A surface that mixes oily side chains with charged ones poses a chemical problem: whatever covers it must displace water and offer each group something suitable in return. The site considered here, on chorismate mutase from Actinomycetes, is such a surface, formed mostly by helices. Structures and outcomes alike are computed, so every verdict reflects a predicted interface and none a measured affinity.

The target sequence: MADVLDKTGARTDEAADVITGARERIDALDDRIIGLVQERMAVSAVVQDARIASGGRRVNLSREMEILGHYRGALGKPGTSLAMTLLELCRGRI

The starting design, a minibinder of 83 residues: SVKFTKEQKKKLEDLFNELKENLNEKEAEKLDEIYQRLQNDEYSLEELAKKKAASENRVEKFLLAFAVEMAEEVEEAEAAAAQ

Here is the predicted structure of the unmutated complex.
Amino acid sequence: MADVLDKTGARTDEAADVITGARERIDALDDRIIGLVQERMAVSAVVQDARIASGGRRVNLSREMEILGHYRGALGKPGTSLAMTLLELCRGRI
Amino acid sequence: SVKFTKEQKKKLEDLFNELKENLNEKEAEKLDEIYQRLQNDEYSLEELAKKKAASENRVEKFLLAFAVEMAEEVEEAEAAAAQ
Repeated sequence: MADVLDKTGARTDEAADVITGARERIDALDDRIIGLVQERMAVSAVVQDARIASGGRRVNLSREMEILGHYRGALGKPGTSLAMTLLELCRGRI
Repeated sequence: SVKFTKEQKKKLEDLFNELKENLNEKEAEKLDEIYQRLQNDEYSLEELAKKKAASENRVEKFLLAFAVEMAEEVEEAEAAAAQ
């Protein structure tokens, strides 16, 4: 009982079971999100390499503005912050 | 200093308006100061790069990184026109 409350914050076994099940689903979702981010990073590198190979610039600012708007439209203000993080990850540390 | 094109200044305006919504009042005031100076062509590429490196605010760094990219576009265009 004390271990269950400490791990879940629940005061009943029924609530603890719901929380534990939901956490498992959230962990699975987070694994998928991480995998999609890693895939996005890999695809972004291909795009950047193609731009560079053609004599263009690694970063396309018009495209980045589109991405910021897309995330903001879907997720509001926190979506802008998320898109900034994704763009930073996909550009590398420059 | 680097002179941004009208198209670049429109992008700066759109970006600034997007970013400030994620900031408190003090942070937004600081961002606005940088934004106004960008709109008035008050920075060189070197100044922008130094200001970006020194900034302690993630949103400021993002705006300044964007500005560095625009300044490099201007300098590349000027170099190409000189050939």

Each variant is made from the working design, the best so far, and compared with it. Edits are always to the binder.

## Variant 1: D14→E

Binder D14, on helix 1, only grazes target M65. Does it matter if D14→E lengthens this acid by one carbon?

Result: Predicted binding is about the same, and D14 stays. Glutamate also just brushes M65, so the extra reach appears to find nothing useful.

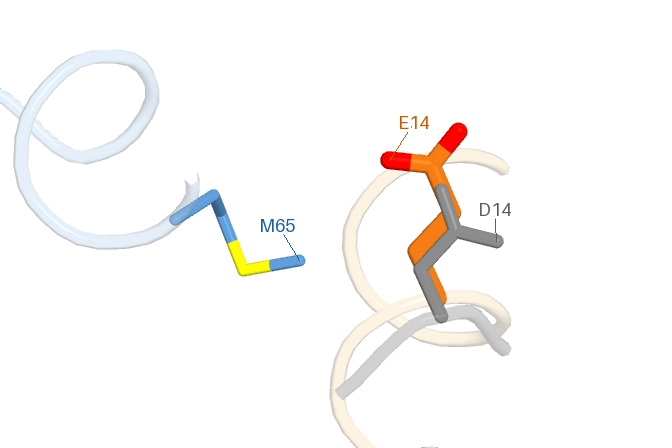
D14→E beside target M65, with the old side chain in gray, the new one in orange and the target in blue. Here and below, any dashes link polar atoms that lie close in one sampled model; the description keeps to bonds found in a majority of the models.

## Variant 2: K11→M

Also on helix 1, binder K11 hydrogen-bonds to target S62. What happens when K11→M exchanges its charged tip for a nonpolar one?

Result: The variant is predicted to bind far more tightly and becomes the working design. M11 gives up the hydrogen bond and lies against target L61, S62 and M65. A flexible, oily chain probably suits that leucine and methionine better than a charge that prefers water.

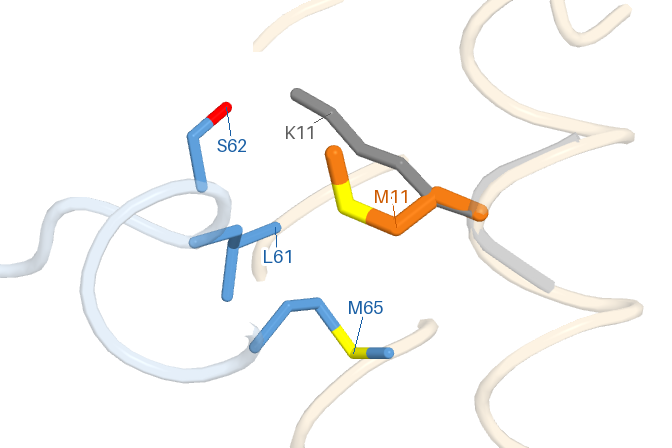
K11→M with target L61, S62 and M65.

## Variant 3: N22→S

Binder N22, further along helix 1, rests on target K77 and hydrogen-bonds to its backbone. How does the shorter side chain of N22→S fare?

Result: There is little change in predicted binding, and the edit is not kept. Serine makes no lasting contact with the target, which suggests that the asparagine's contacts contribute little overall.

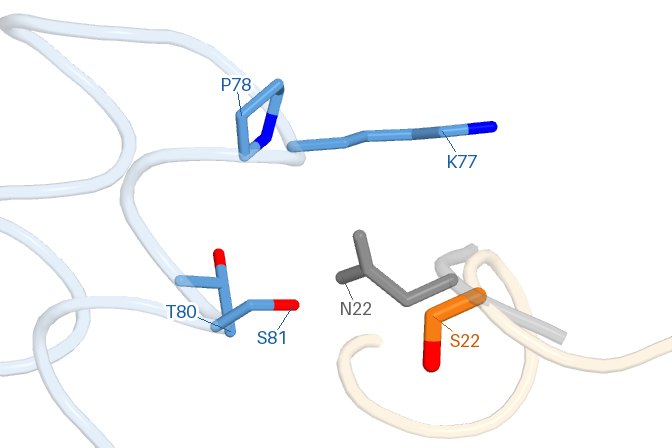
N22→S with target K77, P78, T80 and S81.

## Variant 4: N22→Y

N22→Y replaces the same asparagine, with its contacts to target K77, by a large aromatic residue. What does the ring do here?

Result: This variant is predicted to bind more weakly, so N22 remains. Tyrosine preserves both K77 contacts and adds packing and a hydrogen bond with target T80. The contacts do not explain the decline, a reminder that touching more need not help.

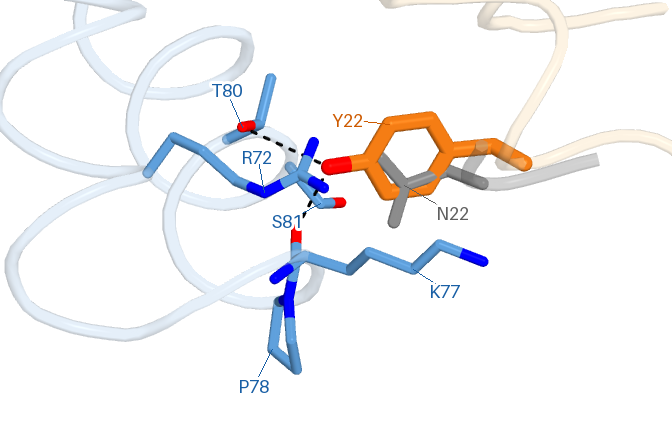
N22→Y with target R72, K77, P78, T80 and S81.

## Variant 5: F66→L

On helix 4, binder F66 lies across target L61 and M65. F66→L keeps the position hydrophobic but makes it smaller. How does the interface respond?

Result: Much weaker binding is predicted, and F66 is retained. Leucine reaches L61 but not M65. Binder M11 also loses target M65, binder E69 loses target L61, and the salt bridge from binder E21 to target R72 goes, although binder N22 gains a bond to target S81. The ring likely both covers this patch and seats its neighbours.

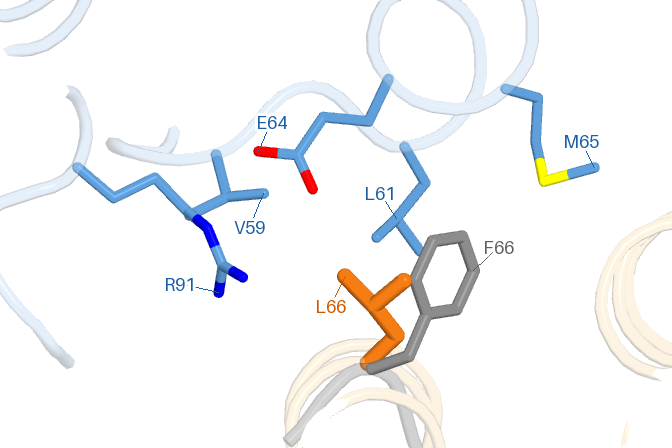
F66→L with target V59, L61, E64, M65 and R91.

## Variant 6: F66→K and E72→D

F66→K puts a charge where the ring meets target L61 and M65. On the same helix, E72→D shortens an acid that pairs with target R57. What is their joint effect?

Result: The design is predicted to bind far more weakly, and neither edit is kept. K66 touches L61 and forms a salt bridge with target E64, but both it and binder M11 lose M65. D72 has no stable partner. The edits cannot be separated, though uncovering M65 is a plausible cause shared with the leucine variant.

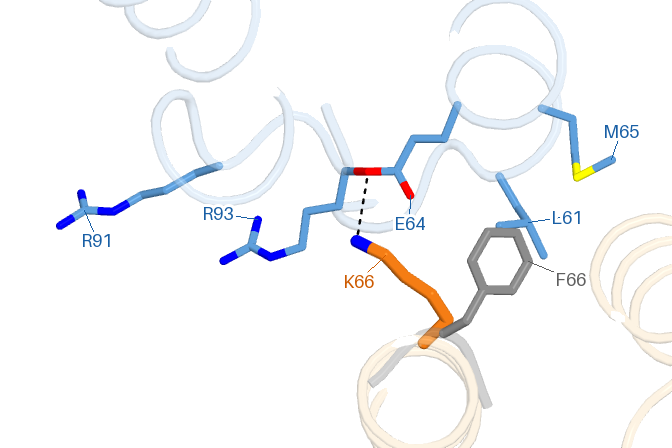
F66→K with target L61, E64, M65, R91 and R93.

## Variant 7: E46→D and F62→A

Binder E46, on helix 3, has no regular target contact, while F62, on helix 4, sits among target L68, M84, L87 and E88. What follows from E46→D together with F62→A?

Result: Predicted binding weakens sharply, and both edits are dropped. D46 stays out of contact, and A62 barely reaches M84. Removing a ring from a largely hydrophobic hollow is the likelier cause, though it is not tested alone.

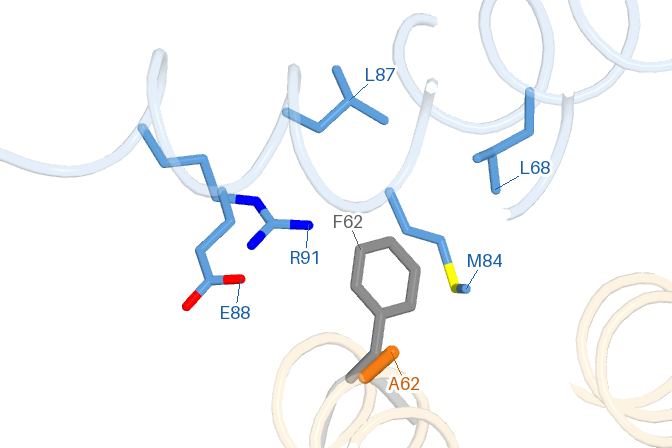
F62→A with target L68, M84, L87, E88 and R91.

## Variant 8: V59→Y and E73→K

On helix 4, binder V59 skims target M84, and binder E73 leans on target R57. V59→Y enlarges the first and E73→K reverses the charge of the second. Which way does the balance tip?

Result: The pair is predicted to bind more tightly, and both edits enter the working design. Y59 now presses against M84, while K73 still rests on R57. Binder E18 also trades its salt bridge with target R72 for contact with target L68. Fuller coverage of M84 may be the reason, but neither edit can take sole credit.

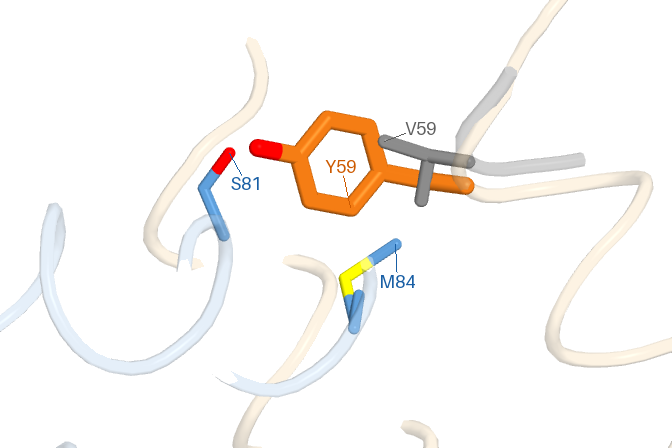
Binder V59→Y with target S81 and M84.

## Variant 9: R58→Q

Binder R58, on helix 4, lies on target M84, hydrogen-bonds to S81 and T85, and forms a salt bridge with E88. What changes with the neutral but polar R58→Q?

Result: Binding is predicted to be weaker, so R58 stays. Glutamine holds on to M84 and T85 but loses S81 and E88. The missing charge pair with E88 is a likely cost.

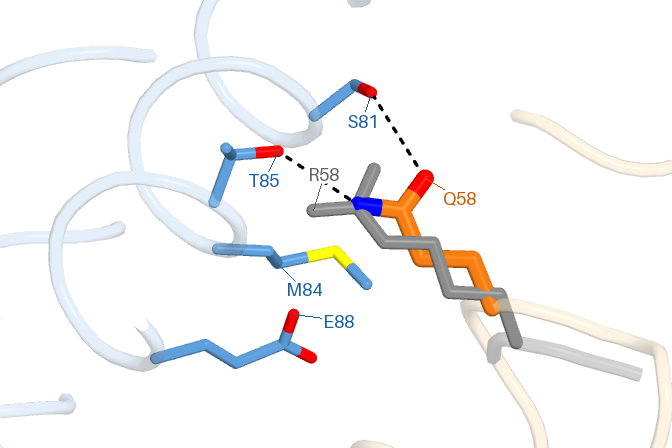
Binder R58→Q with target S81, M84, T85 and E88.

## Variant 10: E18→M

Binder E18, on helix 1, now touches target L68 and T80 and hydrogen-bonds to the latter. How does E18→M, of similar length but uncharged, compare?

Result: Tighter binding is predicted, and M18 is carried forward. It loses the hydrogen bond but nestles against target L68, R72 and T80, and binder Y59 gains a bond to target S81. With no salt bridge left to it, the acid was probably costly to bury beside a leucine, where methionine is at ease.

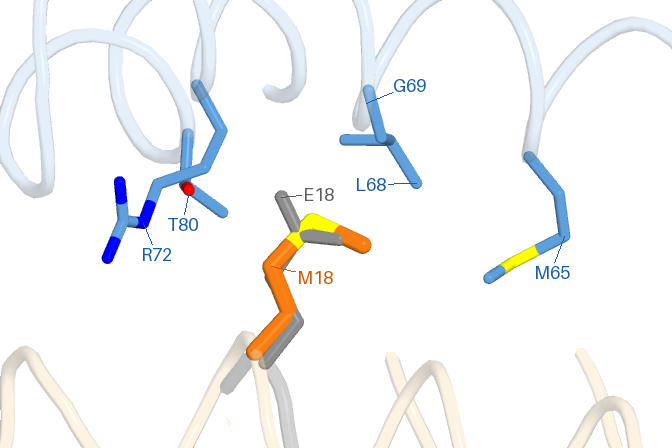
E18→M with target M65, L68, G69, R72 and T80.

## Variant 11: E21→K and A65→S

Binder E21, on helix 1, forms a salt bridge with target R72 and touches K77. Binder A65, on helix 4, meets target I94. What do E21→K and A65→S do together?

Result: The variant is predicted to bind more weakly and is set aside. K21 scarcely meets R72 or K77, and S65 exchanges I94 for a hydrogen bond to target R91. A lysine facing two positive residues is plausibly repelled, although the serine may share the blame.

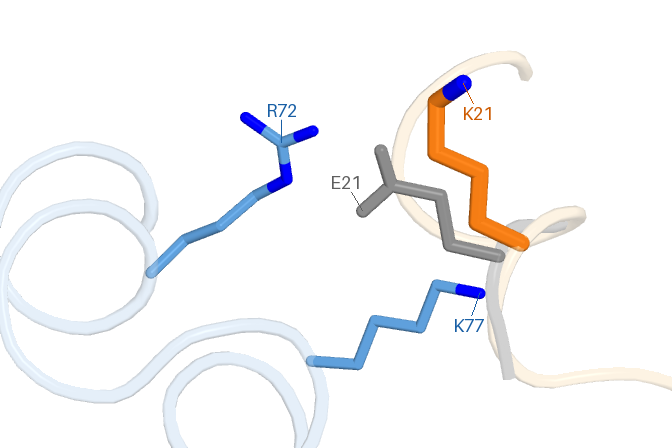
E21→K with target R72 and K77.

## Variant 12: R58→L

Binder R58 currently contacts target M84, bonds to T85 and pairs with E88. R58→L offers a purely hydrophobic side chain. Does that suit this spot?

Result: The prediction is for weaker binding, and arginine is kept. Leucine retains only M84, and binder K52 and A65 lose target I94. Glutamine and leucine both forfeit the E88 salt bridge, which points to the value of the charge.

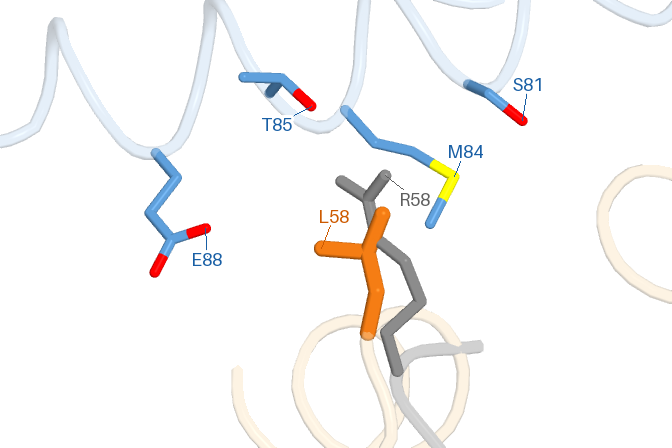
Binder R58→L with target S81, M84, T85 and E88.

## Variant 13: E21→W

Aromatic rings can stack against positive side chains. What happens when E21→W puts one in place of the acid that meets target R72 and K77?

Result: With tryptophan, the design is predicted to bind more weakly, so E21 remains. W21 touches K77, but the R72 salt bridge is gone, as is binder N22's bond to the K77 backbone. Together with the lysine variant, this suggests a preference for negative charge here.

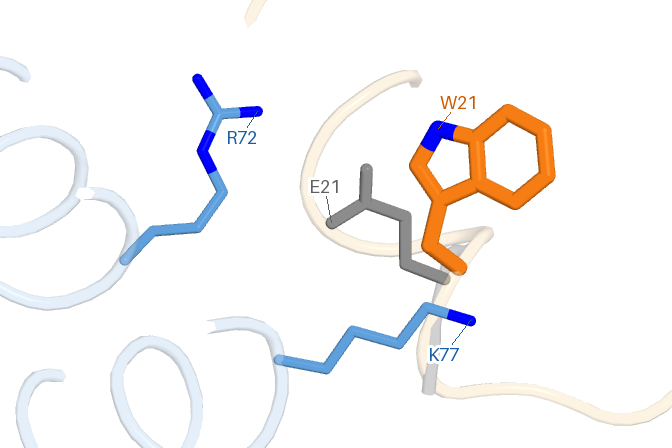
E21→W with target R72 and K77.

## Variant 14: L15→Y

Binder L15, on helix 1, sits against target M65. What does the larger side chain of L15→Y bring?

Result: The variant is predicted to bind much more weakly, and L15 stays. Tyrosine reaches both M65 and target L68, but binder F62 loses L68, binder M11 loses target S62, and binder Y59 loses its bond to target S81. Despite some gains elsewhere, the ring seems to crowd its neighbours out of position.

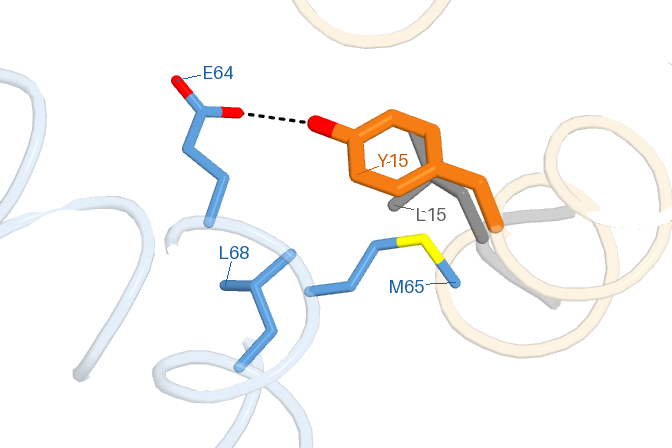
L15→Y with target E64, M65 and L68.

## Variant 15: A65→W and E69→V

On helix 4, binder A65 touches target I94, while binder E69 pairs with target R57 and rests on L61. How do the more hydrophobic A65→W and E69→V fare?

Result: Predicted binding is essentially unchanged, and the working design stands. W65 spreads over target V59, L61, E64, R91 and I94, while V69 keeps L61 but loses the salt bridge. Gains and losses may cancel, or both may be small.

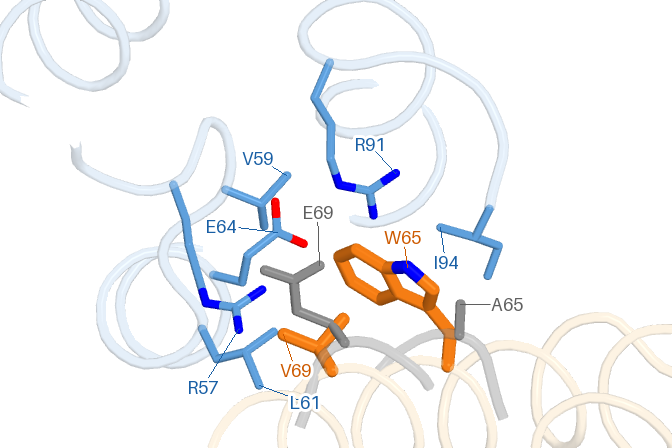
A65→W and E69→V with target R57, V59, L61, E64, R91 and I94.

## Variant 16: M11→Y

Binder M11 lies against target L61, S62 and M65. What comes of M11→Y, which swaps a flexible chain for a rigid ring?

Result: Weaker binding is predicted, so methionine is retained. Tyrosine keeps S62 and M65 but misses L61, as the original lysine did. Methionine probably bends to fit this patch in a way the ring cannot.

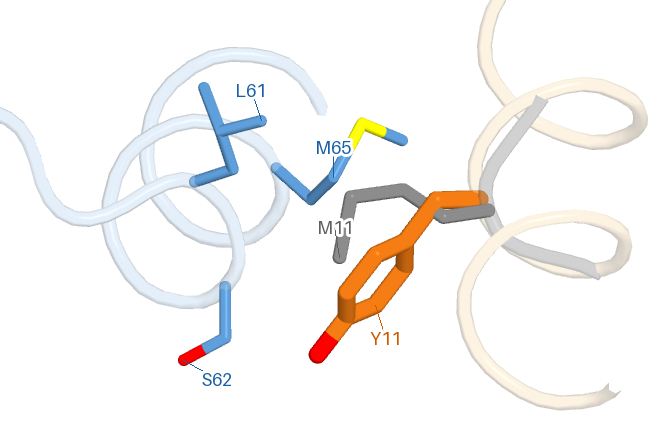
M11→Y with target L61, S62 and M65.

## What the predictions favor

The best design carries K11→M, E18→M, V59→Y and E73→K. It is predicted to bind far more tightly than the start, with a confidently modelled interface.

Its sequence: SVKFTKEQKKMLEDLFNMLKENLNEKEAEKLDEIYQRLQNDEYSLEELAKKKAASENRYEKFLLAFAVEMAEKVEEAEAAAAQ

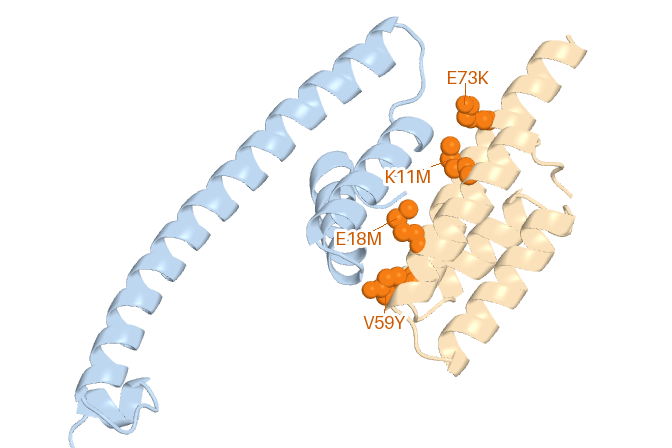
The final complex, with the target in pale blue, the binder in pale orange and the side chains that differ from the start as orange spheres.

The predictions favor a hydrophobic face, built from binder helices 1 and 4, over target L61, M65, L68 and M84. On helix 1, that means flexible methionines at 11 and 18 and a modest leucine at 15. On helix 4, it means phenylalanine at 66 and probably aromatic rings at 62 and 59, though those two are changed only alongside other edits.

Around this core, they favor complementary charges: binder R58 facing target E88, and binder E21 facing target R72. Binder acids at 69, 72 and 76 pair with target R57, but their separate worth is untested. Binder position 14 tolerates either acid, and 22 either of the small polar residues tried.

The changes to avoid in the binder are losing the rings at 62 and 66, removing the charges at 21 and 58, and placing tyrosine at 11, 15 or 22. Added bulk appears useful only where it covers the target without displacing a neighbour.